The target is the anti-sigma F factor antagonist from Bacillota, in a stretch that may be one domain of the protein: MEIEKLICDDCLIMRLRGELDHHQAEQVRAAADEALQDKGLQRLILNLGGLSFMDSAGIGVILGRYKQMQQRQGQMAICEIPRAVAKVLEISGIPRVIPFYKSEIEALRQTARGAAVKRRARQR
The binder is a 64-residue minibinder, and its starting sequence was: MIREFERLLERYANGPGSEGAIDELQTALIDIAIDEEDSPDPERYFRIAERALEVLARIEARLR

Computed backbone of the complex, before any changes:
């Protein structure tokens, strides 16, 4: 399992590559916990594009990160879902609580605070 | 919560299936995953969650 982390403004982007099973779940959990010690991070985007496999441990990791972001009143999104894991994500019910996007750029755009931009536009 | 979830899985594993069954099982799985992710016994969660995904897949297949 390879994990890449990027920080963009207040967003942590985590790119996962390999197989996400119960052997690898702790690695992902630890990487997220370490990065999210930065209380300024209010958004988490999981890029699953490099995953070749995911089981129920992956569902737990994703939903645990969702809980973590809910507790800090932040946002979470998933992007670039590969065909190999699309079905397990759908049947788990995760789409009911976490939005899916095609790309990191779309996920960054959709999780951004649009209210501030909207208020500026109306002040004209 | 896991014990009640196991009974729910047994009920739906042998039933005819419905959209309501899928919704109930998905809600319960999400609740279990959130509650048990940091528990001292993660293997119990992995085992029950794998079974839940199997039951959900079977119900979905029957509804097609």
């Amino acid at each position: 399992m390879e994990i890449e982390k990027l920080i963009c403004d207040d967003c942590l982007i985590m790119r996962l590559r390999g197989e996400l099973d119960h052997h690898q779940a702790e690695q992902v959990r630890a990487a997220a916990d370490e990065a999210l010690q930065d209380k300024g991070l209010q958004r988490l985007i999981l890029n699953l594009g490099g995953l070749s496999f995911m089981d129920s441990a992956g569902i737990g990791v994703i939903l645990g990160r969702y809980k973590q972001m809910q507790q800090r009143q932040g946002q979470m999104a998933i992007c670039e879902i590969p065909r190999a894991v699309a079905k397990v994500l759908e049947i788990s019910g995760i789409p009911r609580v976490i939005p899916f996007y095609k790309s990191e750029i779309e996920a960054l755009r959709q999780t951004a605070r649009g209210a501030a931009v909207k208020r500026r536009a109306r002040q004209r | 919560m896991i014990r009640e979830f196991e009974r729910l899985l047994e009920r739906y594993a042998n039933g005819p299936g419905s959209e309501g069954a899928i919704d109930e099982l998905q809600t319960a799985l999400i609740d279990i995953a959130i509650d048990e992710e940091d528990s001292p016994d993660p293997e119990r969660y992995f085992r029950i969650a794998e079974r839940a995904l199997e039951v959900l897949a079977r119900i979905e297949a029957r509804l097609r």

In *Bacillus*, this protein helps switch on sigma F during sporulation. The binder sat against a surface built mainly from target helices. Its nonpolar part included Ile59, Leu63, Val88 and Ile91, with Ser56, Ala57, Gly60, Ser92 and Gly93 close by. Around it stood basic residues, Arg29, Arg65, Lys67, Lys87 and Arg96, and acidic Asp55 and Glu90. The starting binder met this surface with its second and third helices and the loop between them.

All structures here are computed, and so are the changes in binding, which reflect how a structure prediction model scored each variant's interface; nothing was measured. Each round began from the working design, the best one so far.

If we introduce Glu50→Tyr/Leu56→Tyr, what we will see is much looser binding, by prediction. Both positions lie on the binder's third helix. Glu50 had used its side chain to hydrogen-bond the side chain and backbone of target Ser56, despite the like charge of Asp55 nearby; Leu56 had only grazed Ile91. The model found no reliable placement for the variant, so its new contacts can't be read. Perhaps the bulkier, uncharged Tyr50 could not stand in for Glu. The working design stayed as it was.

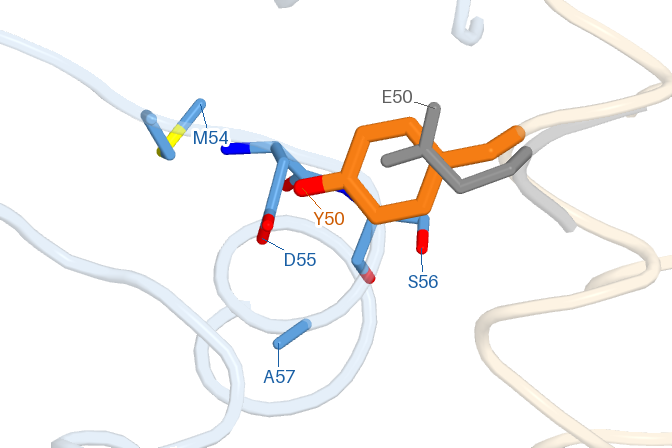
Close-up of Glu50→Tyr laid onto the earlier design's pose, old side chain gray, new one orange, and target residues Met54, Asp55, Ser56 and Ala57 blue. The close-ups each come from a single predicted structure, whose polar contacts are dashed; the text follows the consensus of the predictions, so the two can differ.

If Gln26→Glu/Glu37→Ile is made, the binder is predicted to bind the target far worse. On helix 2, Gln26 had hydrogen-bonded the backbone of target Ile91 and also Arg96, while packing against Ser92 and Gly93. In the loop, Glu37 had formed salt bridges with Arg29 and Arg65. Again no trustworthy pose emerged. A likely factor is that Ile37 has no charge to offer two arginines, though the pair was tested together. The mutations were dropped.

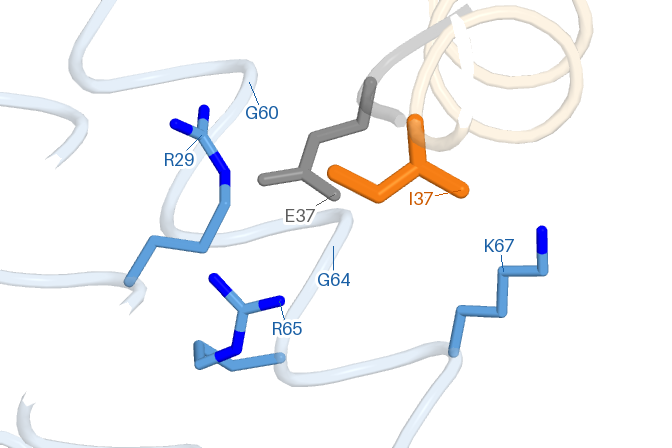
Close-up of Glu37→Ile laid onto the earlier design's pose, with target residues Arg29, Gly60, Gly64, Arg65 and Lys67.

Probably, Ile30→Tyr/Ile48→Val leaves the binder binding the target less tightly, according to the model. Position 48, on helix 3, had no steady target contact before or after. On helix 2, Tyr30 kept the packing on target Leu63 but exchanged Gly93 for Val97. Nearby, the backbone hydrogen bond from Asp23 to Arg96, the packing of Ile34 on Tyr66 and the Glu37–Arg29 salt bridge all disappeared, while Leu56 gained Ile91. The larger Tyr may have disturbed its neighbors. The working design was kept.

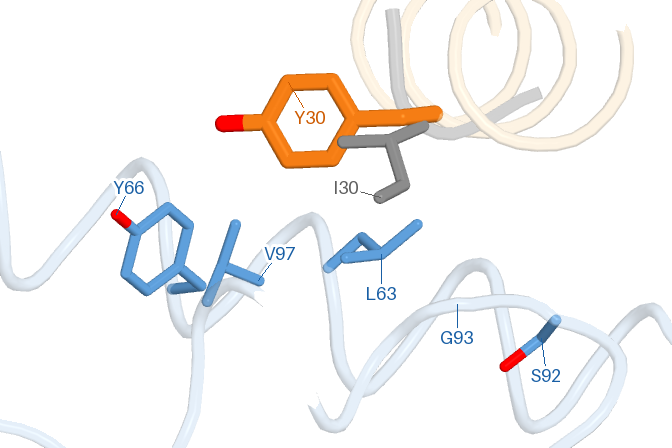
Close-up of Ile30→Tyr, with target residues Leu63, Tyr66, Ser92, Gly93 and Val97.

If we introduce Phe46→Leu/Glu50→Leu, what we will see is much looser binding, again as predicted. Phe46, on helix 3, had packed on target His22 and Ala57, and its backbone had hydrogen-bonded Ser56. Glu50 was the residue bonding Ser56 through its side chain. The variant had no dependable pose. Leu50 cannot make side-chain hydrogen bonds, which may be part of the trouble, but the two changes can't be separated. Neither was retained.

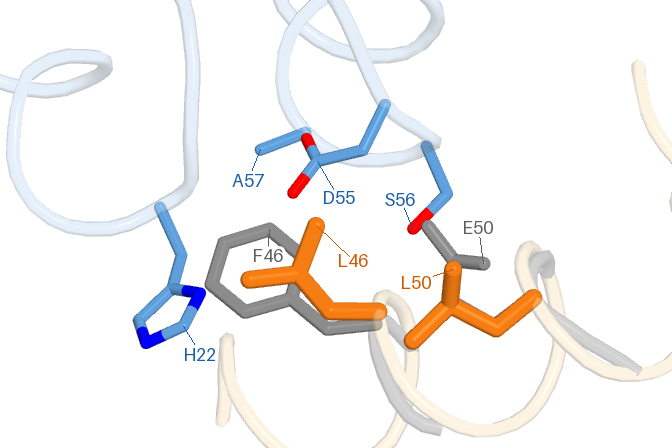
Close-up of Phe46→Leu and Glu50→Leu laid onto the earlier design's pose, with target residues His22, Asp55, Ser56 and Ala57.

If Gln26→Ala/Glu37→Asn is made, the binder is expected to bind the target far worse. These are the helix 2 and loop positions that reached Ile91 and Arg96, and Arg29 and Arg65. Once more the prediction gave no pose worth reading. Ala26 has no side-chain group to replace the hydrogen bonds of Gln, a plausible contribution to the loss. The working design was unchanged.

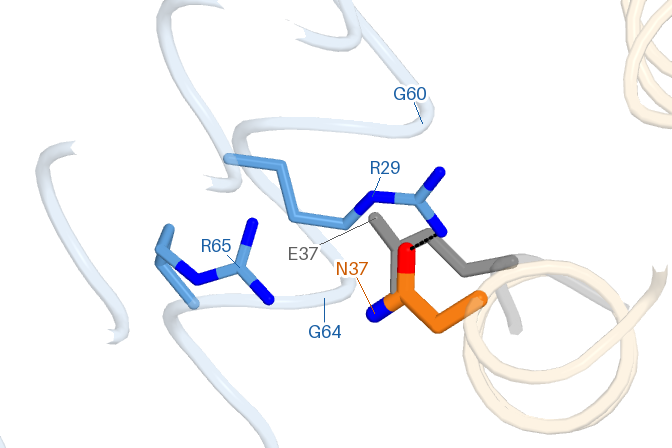
Close-up of Glu37→Asn, with target residues Arg29, Gly60, Gly64 and Arg65.

Probably, Thr27→Glu/Glu50→Asp leaves the binder binding the target about as tightly, in the model's estimate. On helix 2, Thr27 had hydrogen-bonded target Arg96; Glu27 formed a salt bridge with it and packed against it. On helix 3, Asp50 kept the bond to the Ser56 side chain but lost the one to its backbone. Asp23 traded its backbone bond to Arg96 for a salt bridge, Gln26 let go of Arg96, and Phe46 lost its backbone bond to Ser56. The added charge pairing at Arg96 may have offset the losses. With no gain, the mutations were not carried forward.

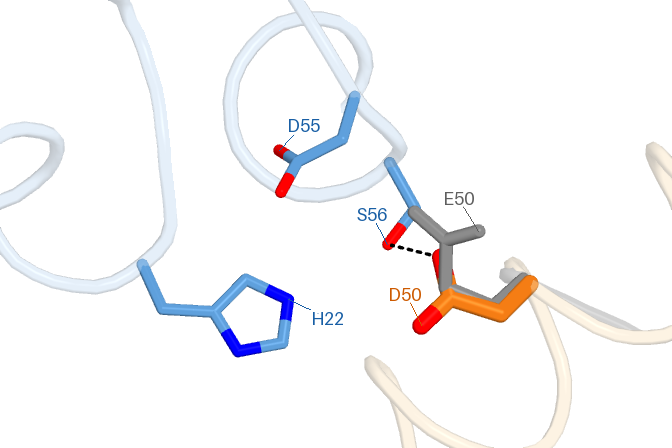
Close-up of Glu50→Asp, with target residues His22, Asp55 and Ser56.

If we introduce Ile30→Tyr/Glu60→Asp, what we will see is much looser binding, by prediction. Near the end of helix 3, Asp60 kept the salt bridge that Glu60 had made with target Lys87. On helix 2, Tyr30 stayed on Leu63 and reached Tyr66, but left Gly93. Thr27 lost its bond to Arg96, and Ile34 lost Tyr66. Since the charge pair at 60 survived, the bulk of Tyr30 is the likelier problem, though the contacts don't explain so large a drop. The working design stood.

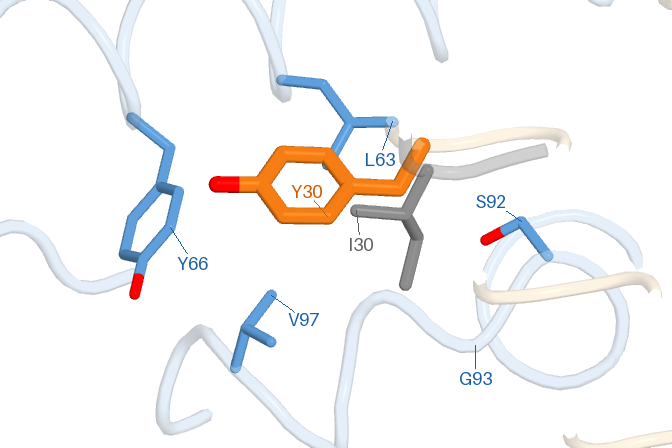
Close-up of Ile30→Tyr, with target residues Leu63, Tyr66, Ser92, Gly93 and Val97.

If Ala33→Ser/Glu60→Gln is made, the binder is predicted to bind the target about equally well. On helix 2, Ser33 packed on target Leu63 just as Ala had. Gln60 gave up the salt bridge with Lys87 and rested on Ile91 instead. Leu56 also gained Ile91, while Leu53 lost it and Tyr45 lost its bond to the backbone of Ser56. The salt bridge at 60 may therefore have counted for little. The design was not replaced.

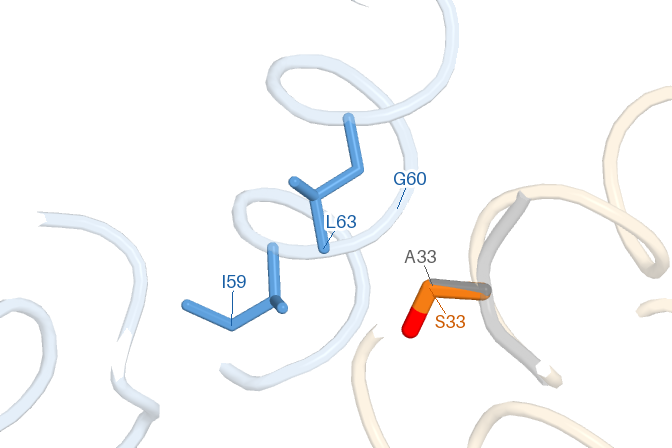
Close-up of Ala33→Ser, with target residues Ile59, Gly60 and Leu63.

Probably, Leu9→Val/Ala33→Leu leaves the binder binding the target more tightly, according to the model. Position 9, on helix 1, touched nothing steadily in either form. On helix 2, Leu33 packed on target Ile59, Gly60 and Leu63, where Ala33 had reached only Leu63. Asp38 gained a salt bridge with Lys67, but Tyr45 lost its contacts with Ser56 and Gly60. A larger nonpolar side chain probably suited this nonpolar spot. Both mutations entered the working design.

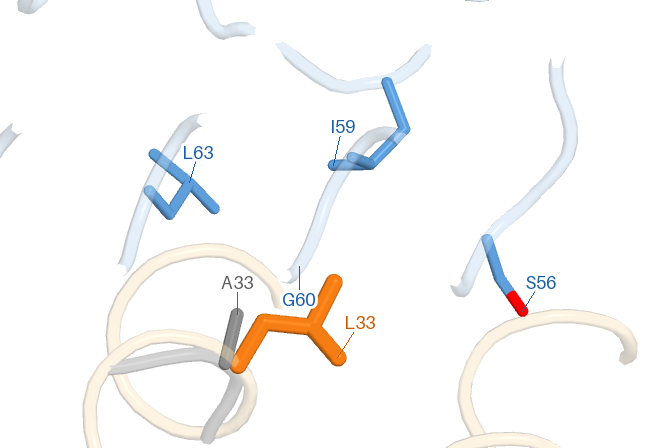
Close-up of Ala33→Leu, with target residues Ser56, Ile59, Gly60 and Leu63.

If we introduce Ile34→Trp/Glu37→Trp, what we will see is looser binding, as modelled. On helix 2, Trp34 kept its packing on target Tyr66 and Lys67 and gained a backbone hydrogen bond to Lys67, but lost Leu63. In the loop, Trp37 packed on Arg29, Gly64 and Arg65 without the salt bridges of Glu37. Asp38 also lost Lys67, and Asp23 its backbone bond to Arg96. Neutral Trp37 cannot pair with the arginines' charge, which may have mattered. The previous design was kept.

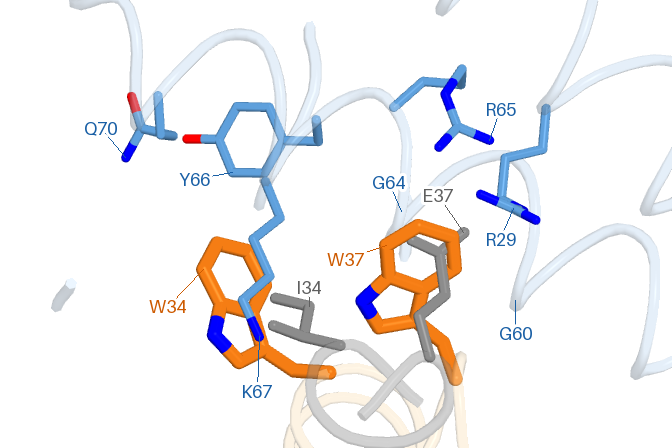
Close-up of Glu37→Trp and Ile34→Trp, with target residues Arg29, Gly60, Gly64, Arg65, Tyr66, Lys67 and Gln70.

If Asp23→Tyr/Phe46→Tyr is made, the binder is predicted to bind the target better. At the start of helix 2, Tyr23 kept the backbone hydrogen bond to target Arg96 and added packing against it. On helix 3, Tyr46 packed on His22 and Ala57, hydrogen-bonded Arg29 and kept its own backbone bond to Ser56. The hydroxyl of Tyr46 may have helped by adding polarity to an aromatic ring, but the credit can't be divided between the two. Both became part of the working design.

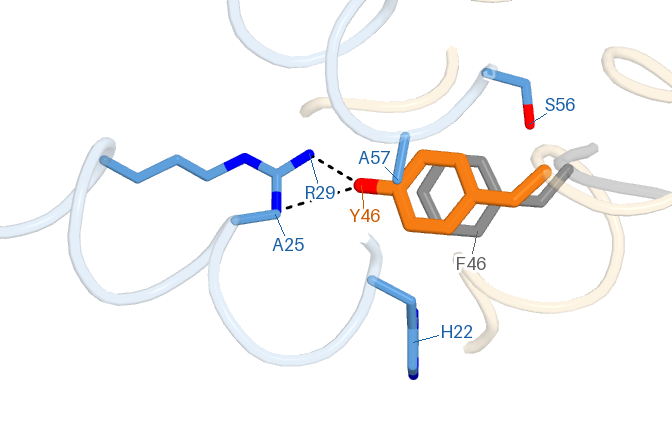
Close-up of Phe46→Tyr, with target residues His22, Ala25, Arg29, Ser56 and Ala57.

Probably, Leu29→Phe/Leu53→Tyr leaves the binder binding the target far less tightly, in the model's view. On helix 2, Phe29 kept target Ser92 and added Ile59. On helix 3, Tyr53 held Ser56, Val88 and Ile91 but lost Ser92. There were gains elsewhere, such as Ile30 on Val97, yet Leu33 lost Ile59 and Gly60, and Tyr46 lost its backbone bond to Ser56. The larger rings may have crowded Leu33 out. The mutations were set aside.

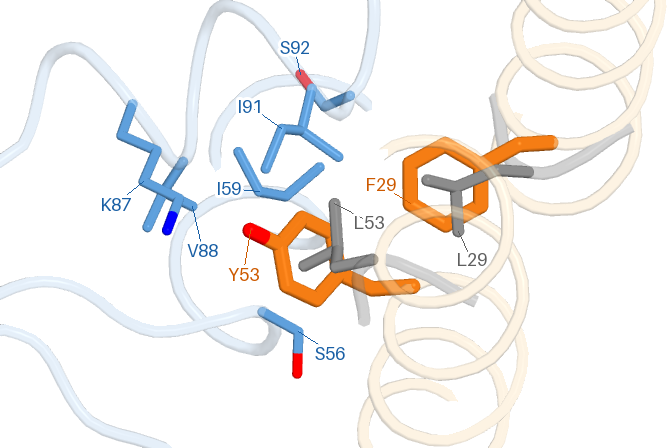
Close-up of Leu53→Tyr and Leu29→Phe, with target residues Ser56, Ile59, Lys87, Val88, Ile91 and Ser92.

If we introduce Glu43→Gln/Leu53→Lys, what we will see is much looser binding, by prediction. Both lie on helix 3. Glu43 had packed on target His22, and Leu53 on Ser56, Val88, Ile91 and Ser92. No reliable pose came back. A charged Lys is probably a poor match for the nonpolar Val88 and Ile91. The working design remained in place.

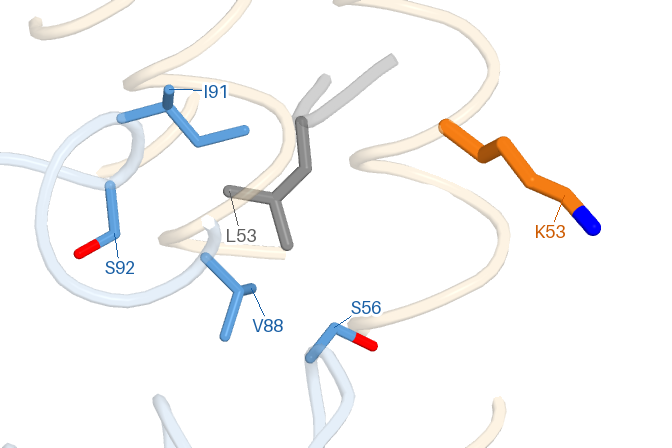
Close-up of Leu53→Lys laid onto the earlier design's pose, with target residues Ser56, Val88, Ile91 and Ser92.

If Tyr23→Met/Leu33→Ile is made, the binder is expected to bind the target worse. Both are helix 2 positions. Met23 still packed on target Arg96 but lost the backbone hydrogen bond, and Leu29 lost Ser92. Ile33 kept all of Leu33's contacts, with Ile59, Gly60 and Leu63, so the contacts show no cost there. The lost bond at 23 may explain part of the drop. Neither change was adopted.

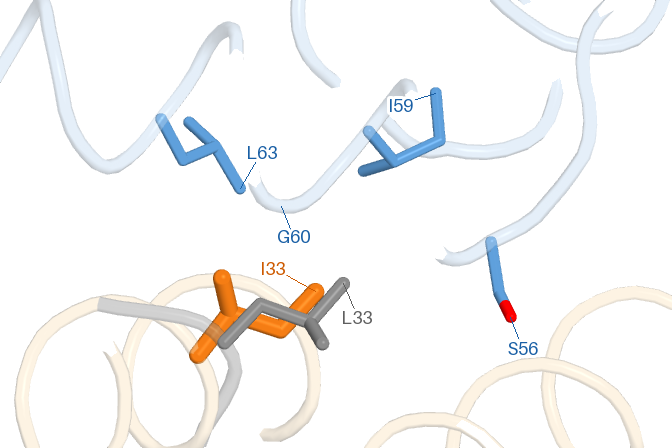
Close-up of Leu33→Ile, with target residues Ser56, Ile59, Gly60 and Leu63.

Probably, Ile34→Leu/Leu53→Lys leaves the binder binding the target far less tightly, according to the model. On helix 2, Leu34 kept target Leu63 and Lys67 but lost Tyr66. On helix 3, Lys53 had no steady contact at all, and the whole binder shifted. Phe5 reached Ile91 and Glu6 reached Lys87, but Arg44 came near the like charge of Arg29, and Tyr46 lost Ala57 and its backbone bond to Ser56. Putting a charge where Leu53 had packed is a reasonable suspect. The working design was retained.

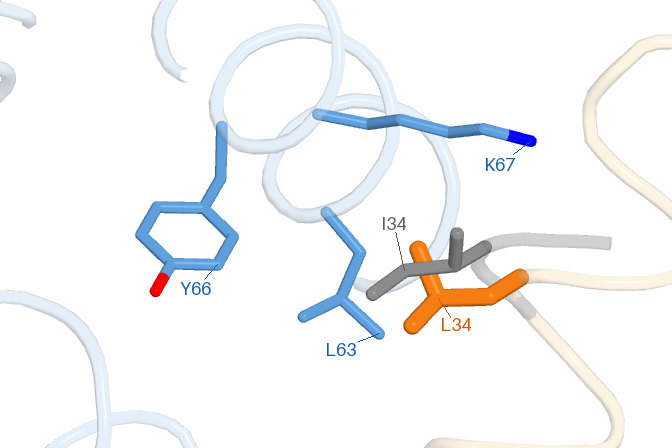
Close-up of Ile34→Leu, with target residues Leu63, Tyr66 and Lys67.

If we introduce Ile34→Ala/Glu60→Gln, what we will see is looser binding, again by prediction. On helix 2, Ala34 only skimmed target Leu63, Gly64 and Lys67, where Ile34 had packed firmly. On helix 3, Gln60 lost the salt bridge with Lys87 and just touched Ile91. Asp35 gained a salt bridge with Lys67, but Leu33 came off Leu63. The small Ala probably left too little nonpolar surface in contact. The mutations went no further.

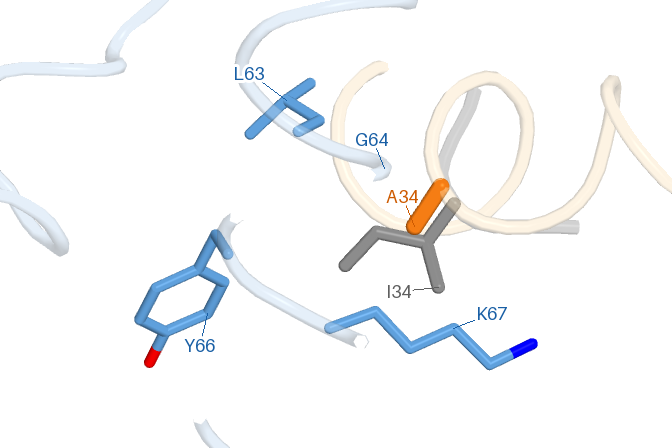
Close-up of Ile34→Ala, with target residues Leu63, Gly64, Tyr66 and Lys67.

If Gln26→Val/Leu33→Asn is made, the binder is predicted to bind the target far worse. On helix 2, Gln26 had bonded the backbone of target Ile91 and Arg96, and Leu33 had packed on Ile59, Gly60 and Leu63. The model could not place the variant with confidence. The swap put a nonpolar side chain where hydrogen bonds had been and a polar one in a nonpolar spot, a likely mismatch. The working design was untouched.

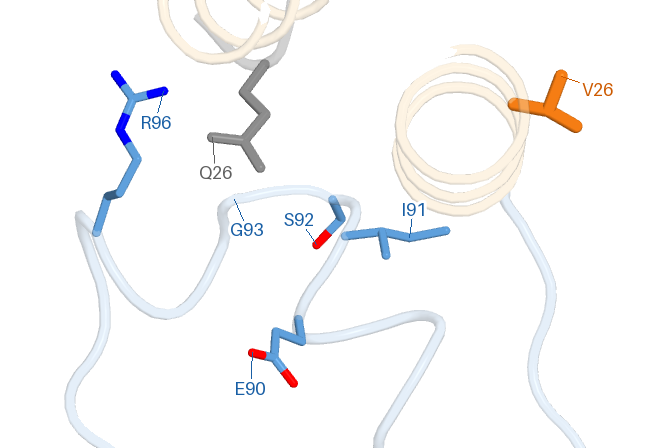
Close-up of Gln26→Val laid onto the earlier design's pose, with target residues Glu90, Ile91, Ser92, Gly93 and Arg96.

Probably, Tyr23→Gln/Glu60→Trp leaves the binder binding the target about as tightly, as modelled. On helix 2, Gln23 kept the backbone hydrogen bond to target Arg96 but not the packing. On helix 3, Trp60 replaced the salt bridge with Lys87 by packing on Glu90 and Ile91. The new packing at 60 may have balanced the loss at 23. Without an improvement, the working design was kept.

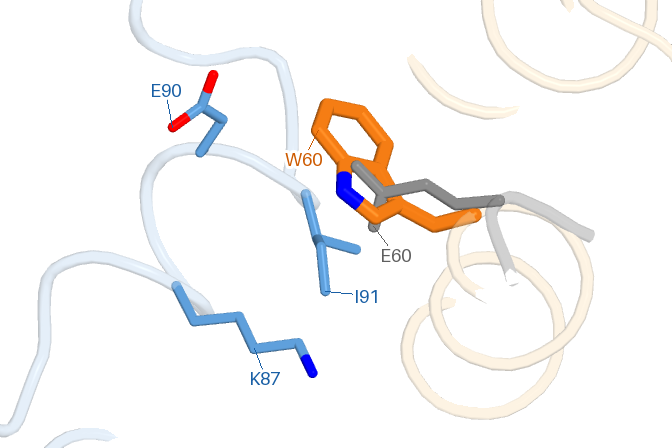
Close-up of Glu60→Trp, with target residues Lys87, Glu90 and Ile91.

If we introduce Glu36→Tyr/Ala49→Ser, what we will see is tighter binding, by prediction. In the loop, Glu36 had formed a salt bridge with target Arg29; Tyr36 packed on Ala57 instead. On helix 3, Ser49 grazed Ser56 just as Ala49 had. Asp35 gained a salt bridge with Lys67, and Tyr46 a hydrogen bond to Asp55, while Leu33 lost Leu63 and Tyr46 its backbone bond to Ser56. These gains may have outweighed the losses, though the two mutations weren't tested apart. Both were carried into the working design.

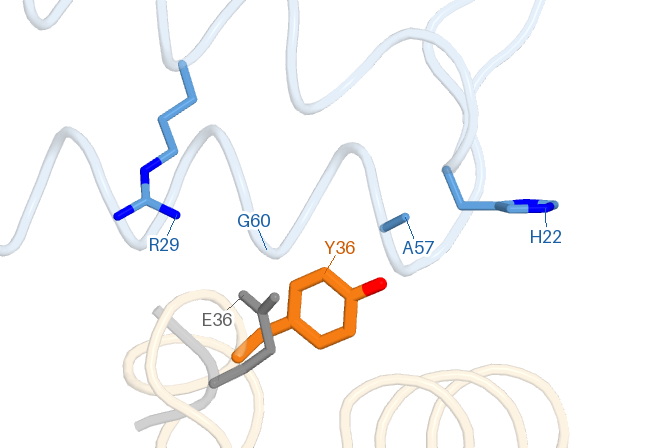
Close-up of Glu36→Tyr, with target residues His22, Arg29, Ala57 and Gly60.

That design was the best of all, predicted to bind far better than the starting one, with a confidently modelled interface. It carries Leu9→Val, Asp23→Tyr, Ala33→Leu, Glu36→Tyr, Phe46→Tyr and Ala49→Ser: MIREFERLVERYANGPGSEGAIYELQTALIDILIDYEDSPDPERYYRISERALEVLARIEARLR

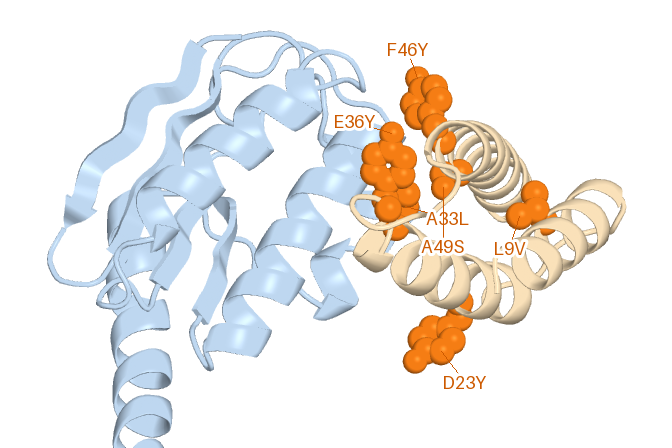
The whole final complex, with the target pale blue, the binder pale orange, and the side chains that differ from the start shown as orange spheres.

What, then, do the predictions favor against this target? On binder helix 2, they favor a nonpolar side chain of the right size: Leu at 33, facing Ile59, and Ile at 30 and 34, around Leu63. Tyr at 30 lost ground both times, and Trp, Leu and Ala at 34 all came in losing pairs. On helix 3, Leu53 belongs against Val88 and Ile91; avoid Lys there, and be wary of Tyr.

Polar positions matter too. Keep Gln26, which bonds the Ile91 backbone and Arg96: Glu, Ala and Val all appeared in heavily losing pairs. Keep Glu37 for Arg29 and Arg65, since no neutral replacement did well. At 50, an acid that can bond Ser56 looks best; Asp held steady, while Tyr and Leu were in large losses. At 46, Tyr seems a good choice near His22, Ala57 and Asp55, and Tyr36 may add packing on Ala57.

Some positions are more forgiving. At 23, Tyr was part of a gain, yet Gln cost nothing overall in its pair; both kept the backbone bond to Arg96. Position 60 accepted Gln or Trp in neutral pairs, so its salt bridge with Lys87 seems optional. Because mutations were always made in pairs, most of these lessons are leanings, and single changes would be the natural way to test them.